Substitutions in a minibinder against inosine 5-monophosphate dehydrogenase

The target was inosine 5-monophosphate dehydrogenase from Planctomycetota.

Target sequence: MKMGLYENMRTETVGRLALRDPVVVQENATIRDAVTAMRKNKLGCAIVLDRNRVPQGLFPESELTQLLSKNSAVVNEPISKHLKKDWPTVKITDPIARVLDALESRNVRFLIVVNEDGQLAGLTGQKGLMEYVAEHFPGQVNVQRIGGNPYPVDREGA

Starting binder sequence: MFFFIFNSGNPREALLEAFELIYDRKSPEFIRKLTKLIRTGGKDPESFYRRLMRLMRRFLESQ

Every structure and binding outcome described here was predicted by computer rather than measured.

The first variant, S8T, changed a binder loop serine that rested against target Asn142. It was predicted to bind more loosely than the starting design, which remained the running best. Thr8 could not be placed reliably against the target. Threonine keeps the hydroxyl but branches next to the backbone, which may have suited this loop less well.

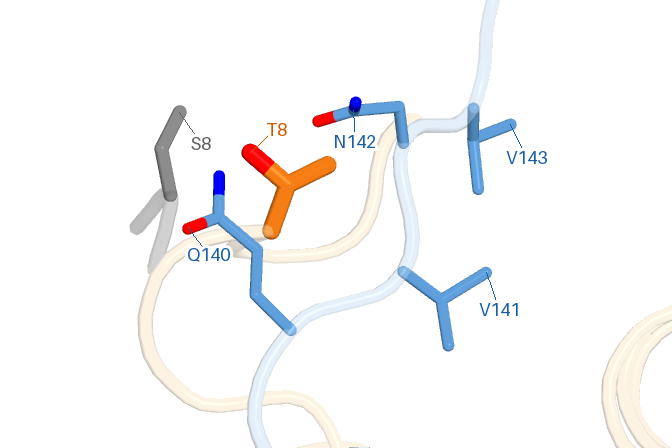
S8T near target Gln140, Val141, Asn142 and Val143, with the old side chain in gray, the new one in orange and target residues in blue. Only one of the repeated predictions is pictured each time, with dashes for its possible hydrogen bonds; the text goes by what most predictions agree on, which may be fewer bonds.

I38V/R54H altered binder Ile38, which nestled among target Leu5, Tyr6, Met9 and Leu100, and binder Arg54, which had no consistent target partner. Compared with the running best, the pair was predicted to reduce affinity greatly. No dependable complex emerged. A shorter side chain at position 38 may have underfilled a hydrophobic patch, although the two substitutions were not tested separately.

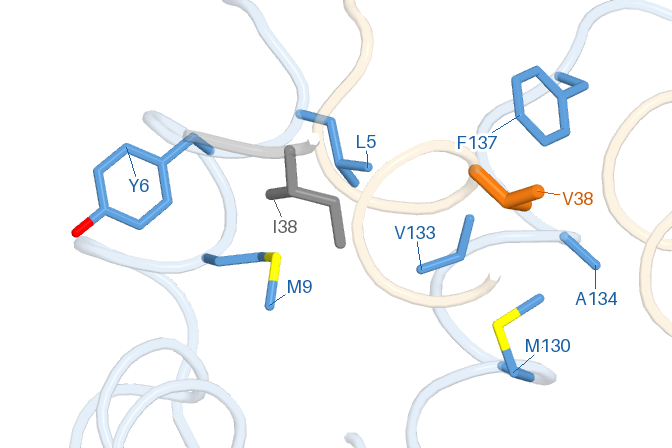
I38V, overlaid on the earlier pose, near target Leu5, Tyr6, Met9 and Met130.

F19V replaced a ring on binder helix 2 that lay against target Gln126, Lys127 and Met130. By the prediction, it probably impaired binding severely. The valine's contacts could not be established. Such a short side chain presumably could not cover the methionine and the nonpolar stems of its polar neighbors as the ring had.

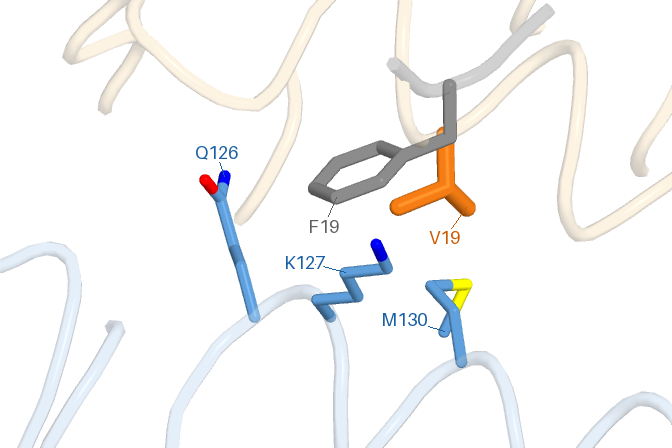
F19V with target Gln126, Lys127 and Met130.

F48I changed a residue on binder helix 4 that touched target Leu5 and Phe137. The computed verdict was that binding held about steady, and the running best was kept. The binder shifted, and Ile48 met Phe137 but no longer reached Leu5. A nonaromatic hydrophobic side chain seemed adequate here.

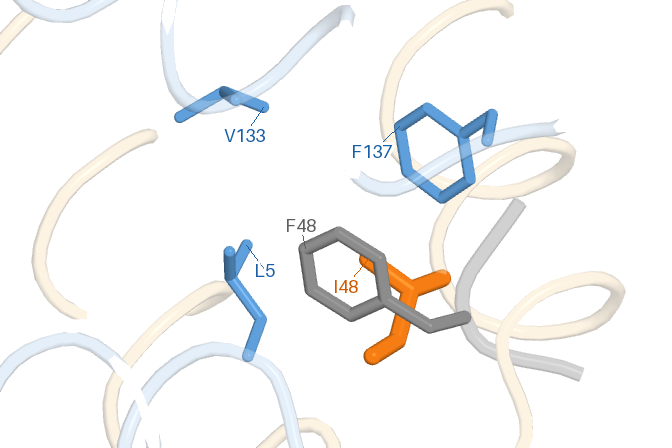
F48I with target Leu5, Val133 and Phe137.

F19I returned to the binder ring that covered target Gln126, Lys127 and Met130. The prediction flagged a possible loss of affinity. The binding arrangement was uncertain, but the penalty was smaller than with valine. Isoleucine's extra carbon may have recovered some packing without replacing the broad face of phenylalanine.

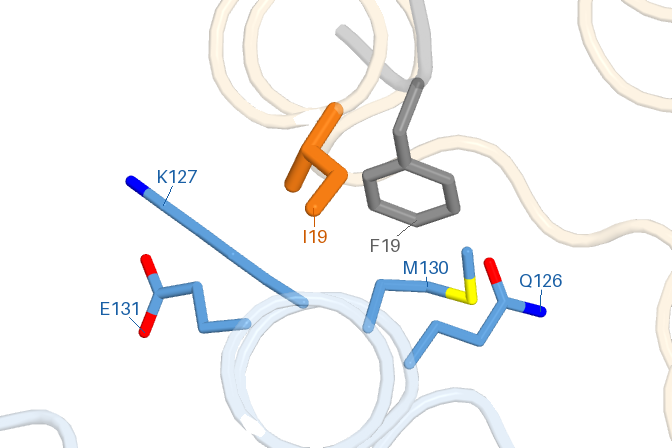
F19I with target Gln126, Lys127, Met130 and Glu131.

Y23R replaced a tyrosine on binder helix 2 that hydrogen-bonded to target Arg109 and leaned on Arg109, Gln126 and Lys127. When it was introduced, the modelled complex was weaker. Arg23 had no trustworthy placement. Losing the ring and bringing a positive charge toward two positive target residues were both plausible costs.

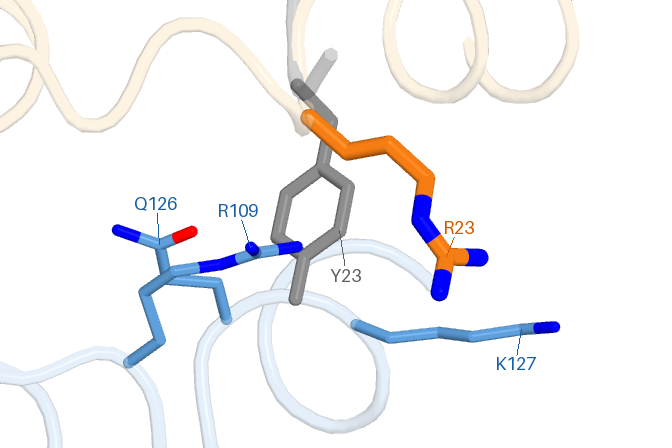
Y23R with target Arg109, Gln126 and Lys127.

N10R/L15E/F19H/L52I changed several binder sites together. Asn10 had grazed target Gln140 and Val143, Leu15 had sat against target Met130, Ala134 and Phe137, Phe19 had covered target Gln126, Lys127 and Met130, and Leu52 had met target Phe137. Modelling suggested a much looser binder than the running best. It gave no credible complex. A charged glutamate on a hydrophobic surface and a smaller, more polar ring at position 19 were reasonable suspects, but neither was isolated.

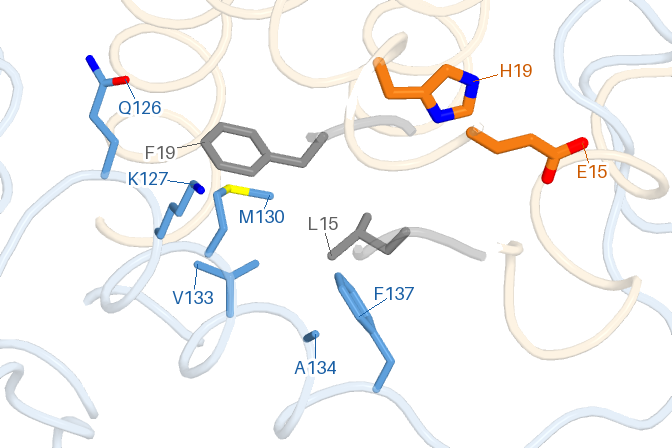
F19H and L15E, overlaid on the earlier pose, near target Gln126, Lys127, Met130, Ala134 and Phe137.

L16F enlarged a leucine on binder helix 2 that contacted target Glu131 and Ala134. Relative to the running best, it was predicted to lower affinity sharply. The new contacts were unresolved. Helices can approach closely at an alanine, so there may have been too little room for a rigid ring.

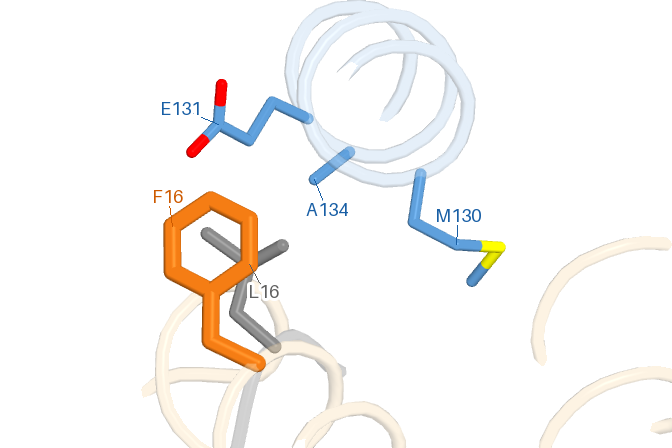
L16F with target Met130, Glu131 and Ala134.

R32I removed a charge from binder helix 3, where Arg32 only brushed target Glu104. It probably made little difference to predicted binding, and it was not carried forward. The binder shifted, with Ile32 still just reaching Glu104. The arginine had apparently contributed little in this design, despite the opposite charge nearby.

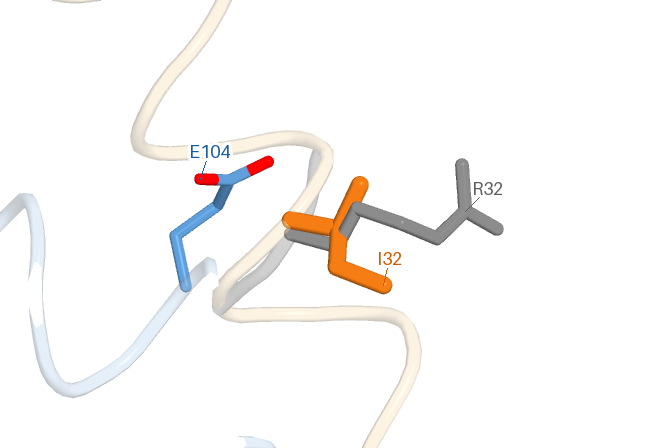
R32I near target Glu104, with the old binder overlaid on the new pose.

F4I/R39N changed binder Phe4, which touched target Ile146, and binder Arg39, which lay against target Tyr6 and formed a salt bridge with target Asp101. The computed verdict was much worse binding. No reliable arrangement was found. Asparagine is short and neutral and cannot keep a salt bridge, though losing the ring at position 4 may also have mattered.

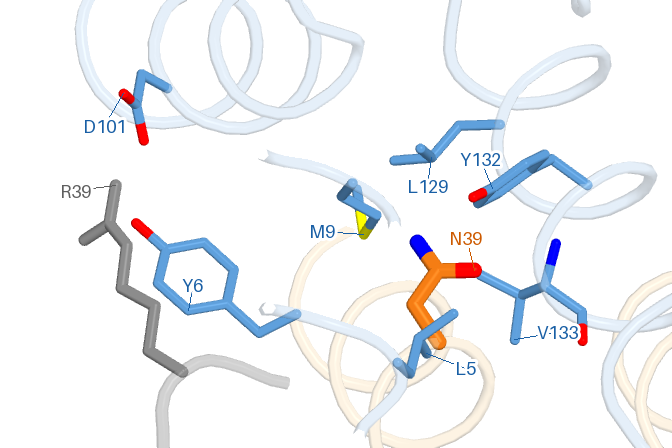
R39N, overlaid on the earlier pose, near target Leu5, Tyr6, Met9 and Asp101.

F6W/R12W/L15I/K43Q altered binder Phe6, which skimmed target Gln144, and binder Arg12, which touched target Ala134 and Glu135 and hydrogen-bonded to the Ala134 backbone. It also changed binder Leu15, against target Met130, Ala134 and Phe137, and binder Lys43, which met target Gly4 and formed a salt bridge with target Glu7. The prediction pointed to a large possible loss of affinity. The new side chains could not be located with confidence. Giving up the polar interactions of Arg12 and Lys43 or adding bulky tryptophans could have been responsible.

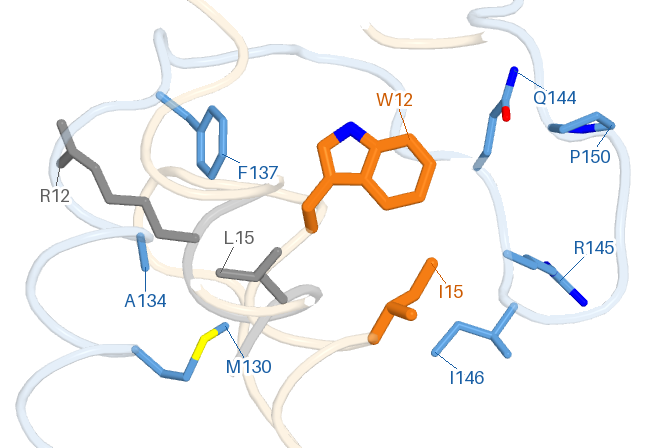
R12W and L15I, overlaid on the earlier pose, near target Met130, Ala134, Phe137, Gln144 and Ile146.

G9I/F19W changed binder Gly9, which grazed target Gln140, Val141 and Val143, and binder Phe19, which lay against target Gln126, Lys127 and Met130. With both introduced, the modelled complex was weaker. Its contacts could not be pinned down. Tryptophan may have been too large for the site, or isoleucine may have restricted the loop, and this variant could not distinguish the two.

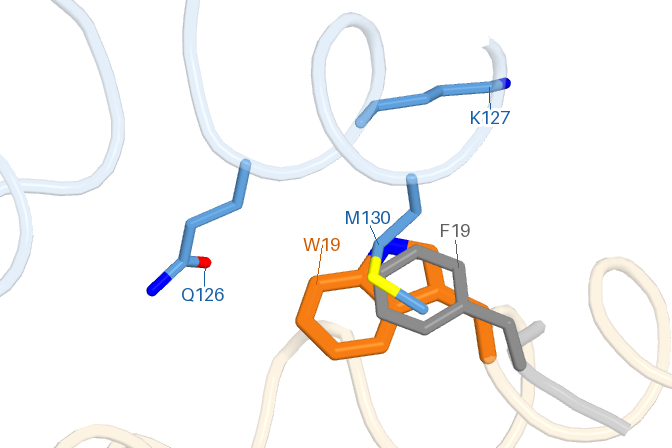
F19W with target Gln126, Lys127 and Met130.

N7H/T35A changed binder Asn7, which made no lasting target contact, and Thr35 on binder helix 3, which rested on target Leu100 and Glu104. This variant was predicted to bind more tightly and became the running best. His7 made no lasting contact either, while Ala35 kept the threonine's partners. The binder shifted, bringing its Pro45 against target Pro138. The smaller alanine may have let the helix settle better, but its effect was not separated from that of His7.

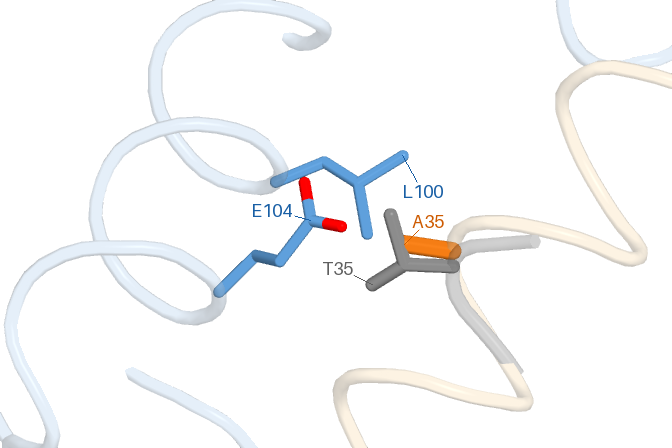
T35A with target Leu100 and Glu104.

F30D, made on this new running best, replaced a ring on binder helix 3 that pressed against target Met130. Compared with that design, it was predicted to reduce affinity greatly. The binder's position on the target became uncertain. Aspartate is a poor partner for methionine and costly to withdraw from water, which likely explained the result.

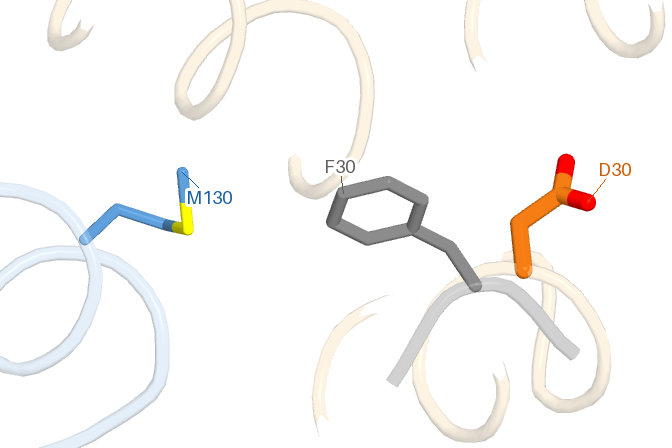
F30D, overlaid on the earlier pose, near target Met130.

I5V/A14S/R39M/L52F changed binder Ile5 and Ala14, neither in regular contact with the target, along with binder Arg39 and Leu52. Arg39 touched target Tyr6 and now formed salt bridges with target Asp101 and Glu104, while Leu52 lightly met target Met130, Val133 and Phe137. By the prediction, the set probably impaired binding severely. No convincing complex resulted. Both variants that removed the charge of Arg39 fared badly, suggesting that it mattered, although each carried other substitutions.

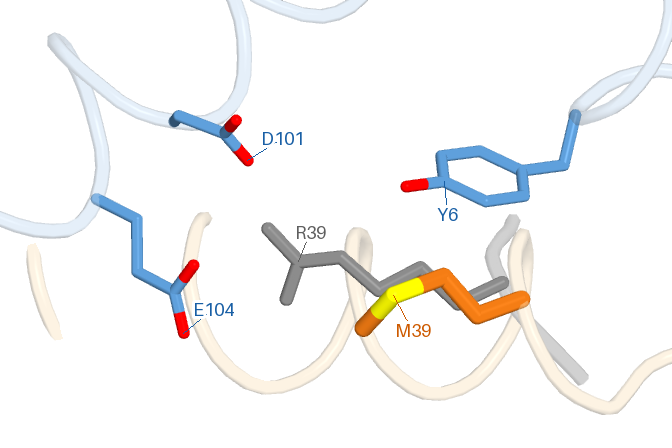
R39M with target Tyr6, Asp101 and Glu104.

P28R replaced a proline early in binder helix 3 that just reached target Asn107. The computed verdict was improved binding, and the variant became the running best. Arg28 lay along Asn107 and hydrogen-bonded to its backbone. As the binder shifted, its Leu16 reached target Met130 and its Ser27 hydrogen-bonded to target Arg109. These gains apparently outweighed the closeness of the positive charges on Arg28 and target Arg109.

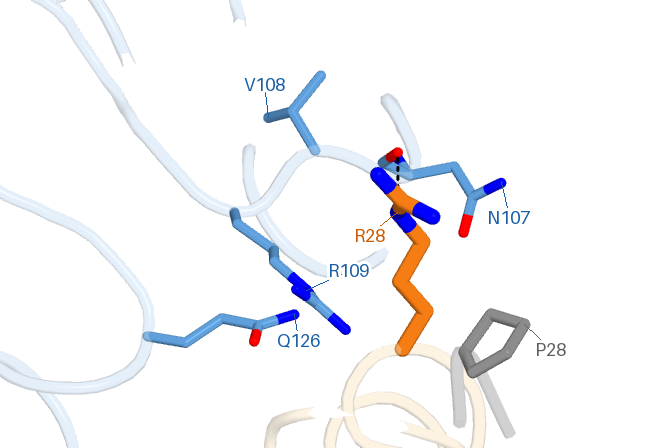
P28R with target Asn107, Val108, Arg109 and Gln126.

E17R reversed a charge on binder helix 2, where Glu17 had no consistent target partner. The prediction flagged a possible affinity gain, and the substitution was kept. Arg17 had no such partner either, but the binder shifted. Its Gly9 formed a backbone-to-backbone hydrogen bond with target Val141, and its Asn10 and Pro11 met target Gly139 and Pro138, respectively. Binder Leu16 left target Met130, and binder Tyr49 left target Pro138. The contacts did not explain how the substitution produced this effect.

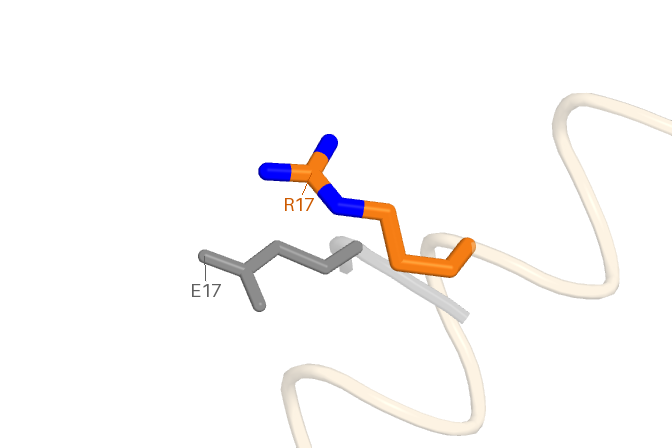
E17R, with no target residue close enough to be drawn.

H7N/L15I/K33E/G42I returned binder His7, which just brushed target Asp154, to asparagine, and changed binder Lys33 and Gly42, neither in lasting contact with the target. It also replaced binder Leu15, which touched target Ala134 and Phe137. When these were introduced, the modelled complex was tighter, and this variant became the running best. Ile15 kept the same partners, the other new residues had no consistent ones, and binder Pro45 gained contact with target Phe137. No single substitution could be credited.

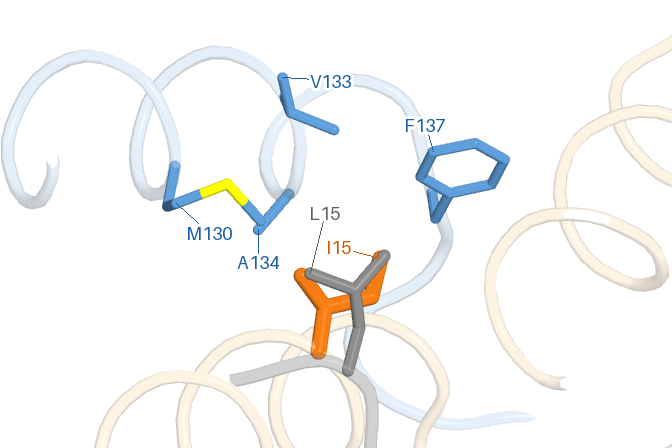
L15I with target Met130, Val133, Ala134 and Phe137.

That variant was the best overall and was predicted to bind far better than the start, from which it differed by L15I/E17R/P28R/K33E/T35A/G42I.

Final binder sequence: MFFFIFNSGNPREAILRAFELIYDRKSREFIRELAKLIRTGIKDPESFYRRLMRLMRRFLESQ

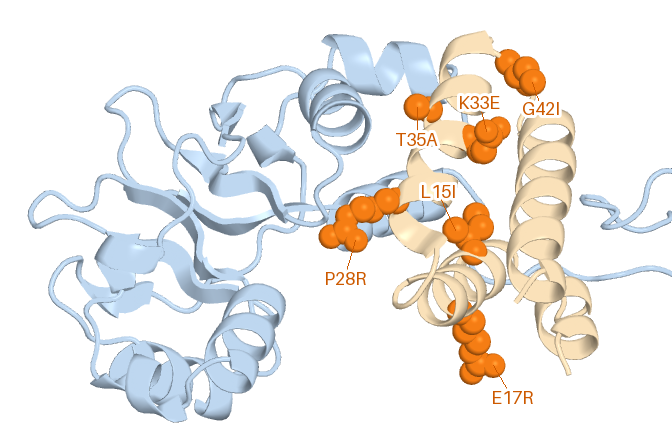
The whole final complex, with the target in pale blue, the binder in pale orange and side chains that differ from the start as orange spheres.

The predictions favored a well-fitted hydrophobic center. Binder Phe19 and Phe30 covered target Met130, leucine or isoleucine at binder position 15 met target Ala134 and Phe137, and binder Leu16 lay against target Glu131 and Ala134. Binder Ile38 filled the patch of target Leu5, Tyr6, Met9 and Leu100, with a small alanine nearby at position 35, while position 48 accepted phenylalanine or isoleucine.

Around that center, the favored designs paired binder Arg39 with target Asp101 and Glu104, and binder Lys43 with target Glu7. They also had hydrogen bonds from binder Tyr23, Ser27 and Arg28 to the target loop holding Asn107 and Arg109, and from binder Gly9 to target Val141. The predictions argued against shrinking binder Phe19, putting a ring at position 16, or placing threonine at 8, arginine at 23 or aspartate at 30. Less certainly, because other substitutions came along, they disfavored a negative charge at 15, a shorter side chain at 38 and a neutral one at 39.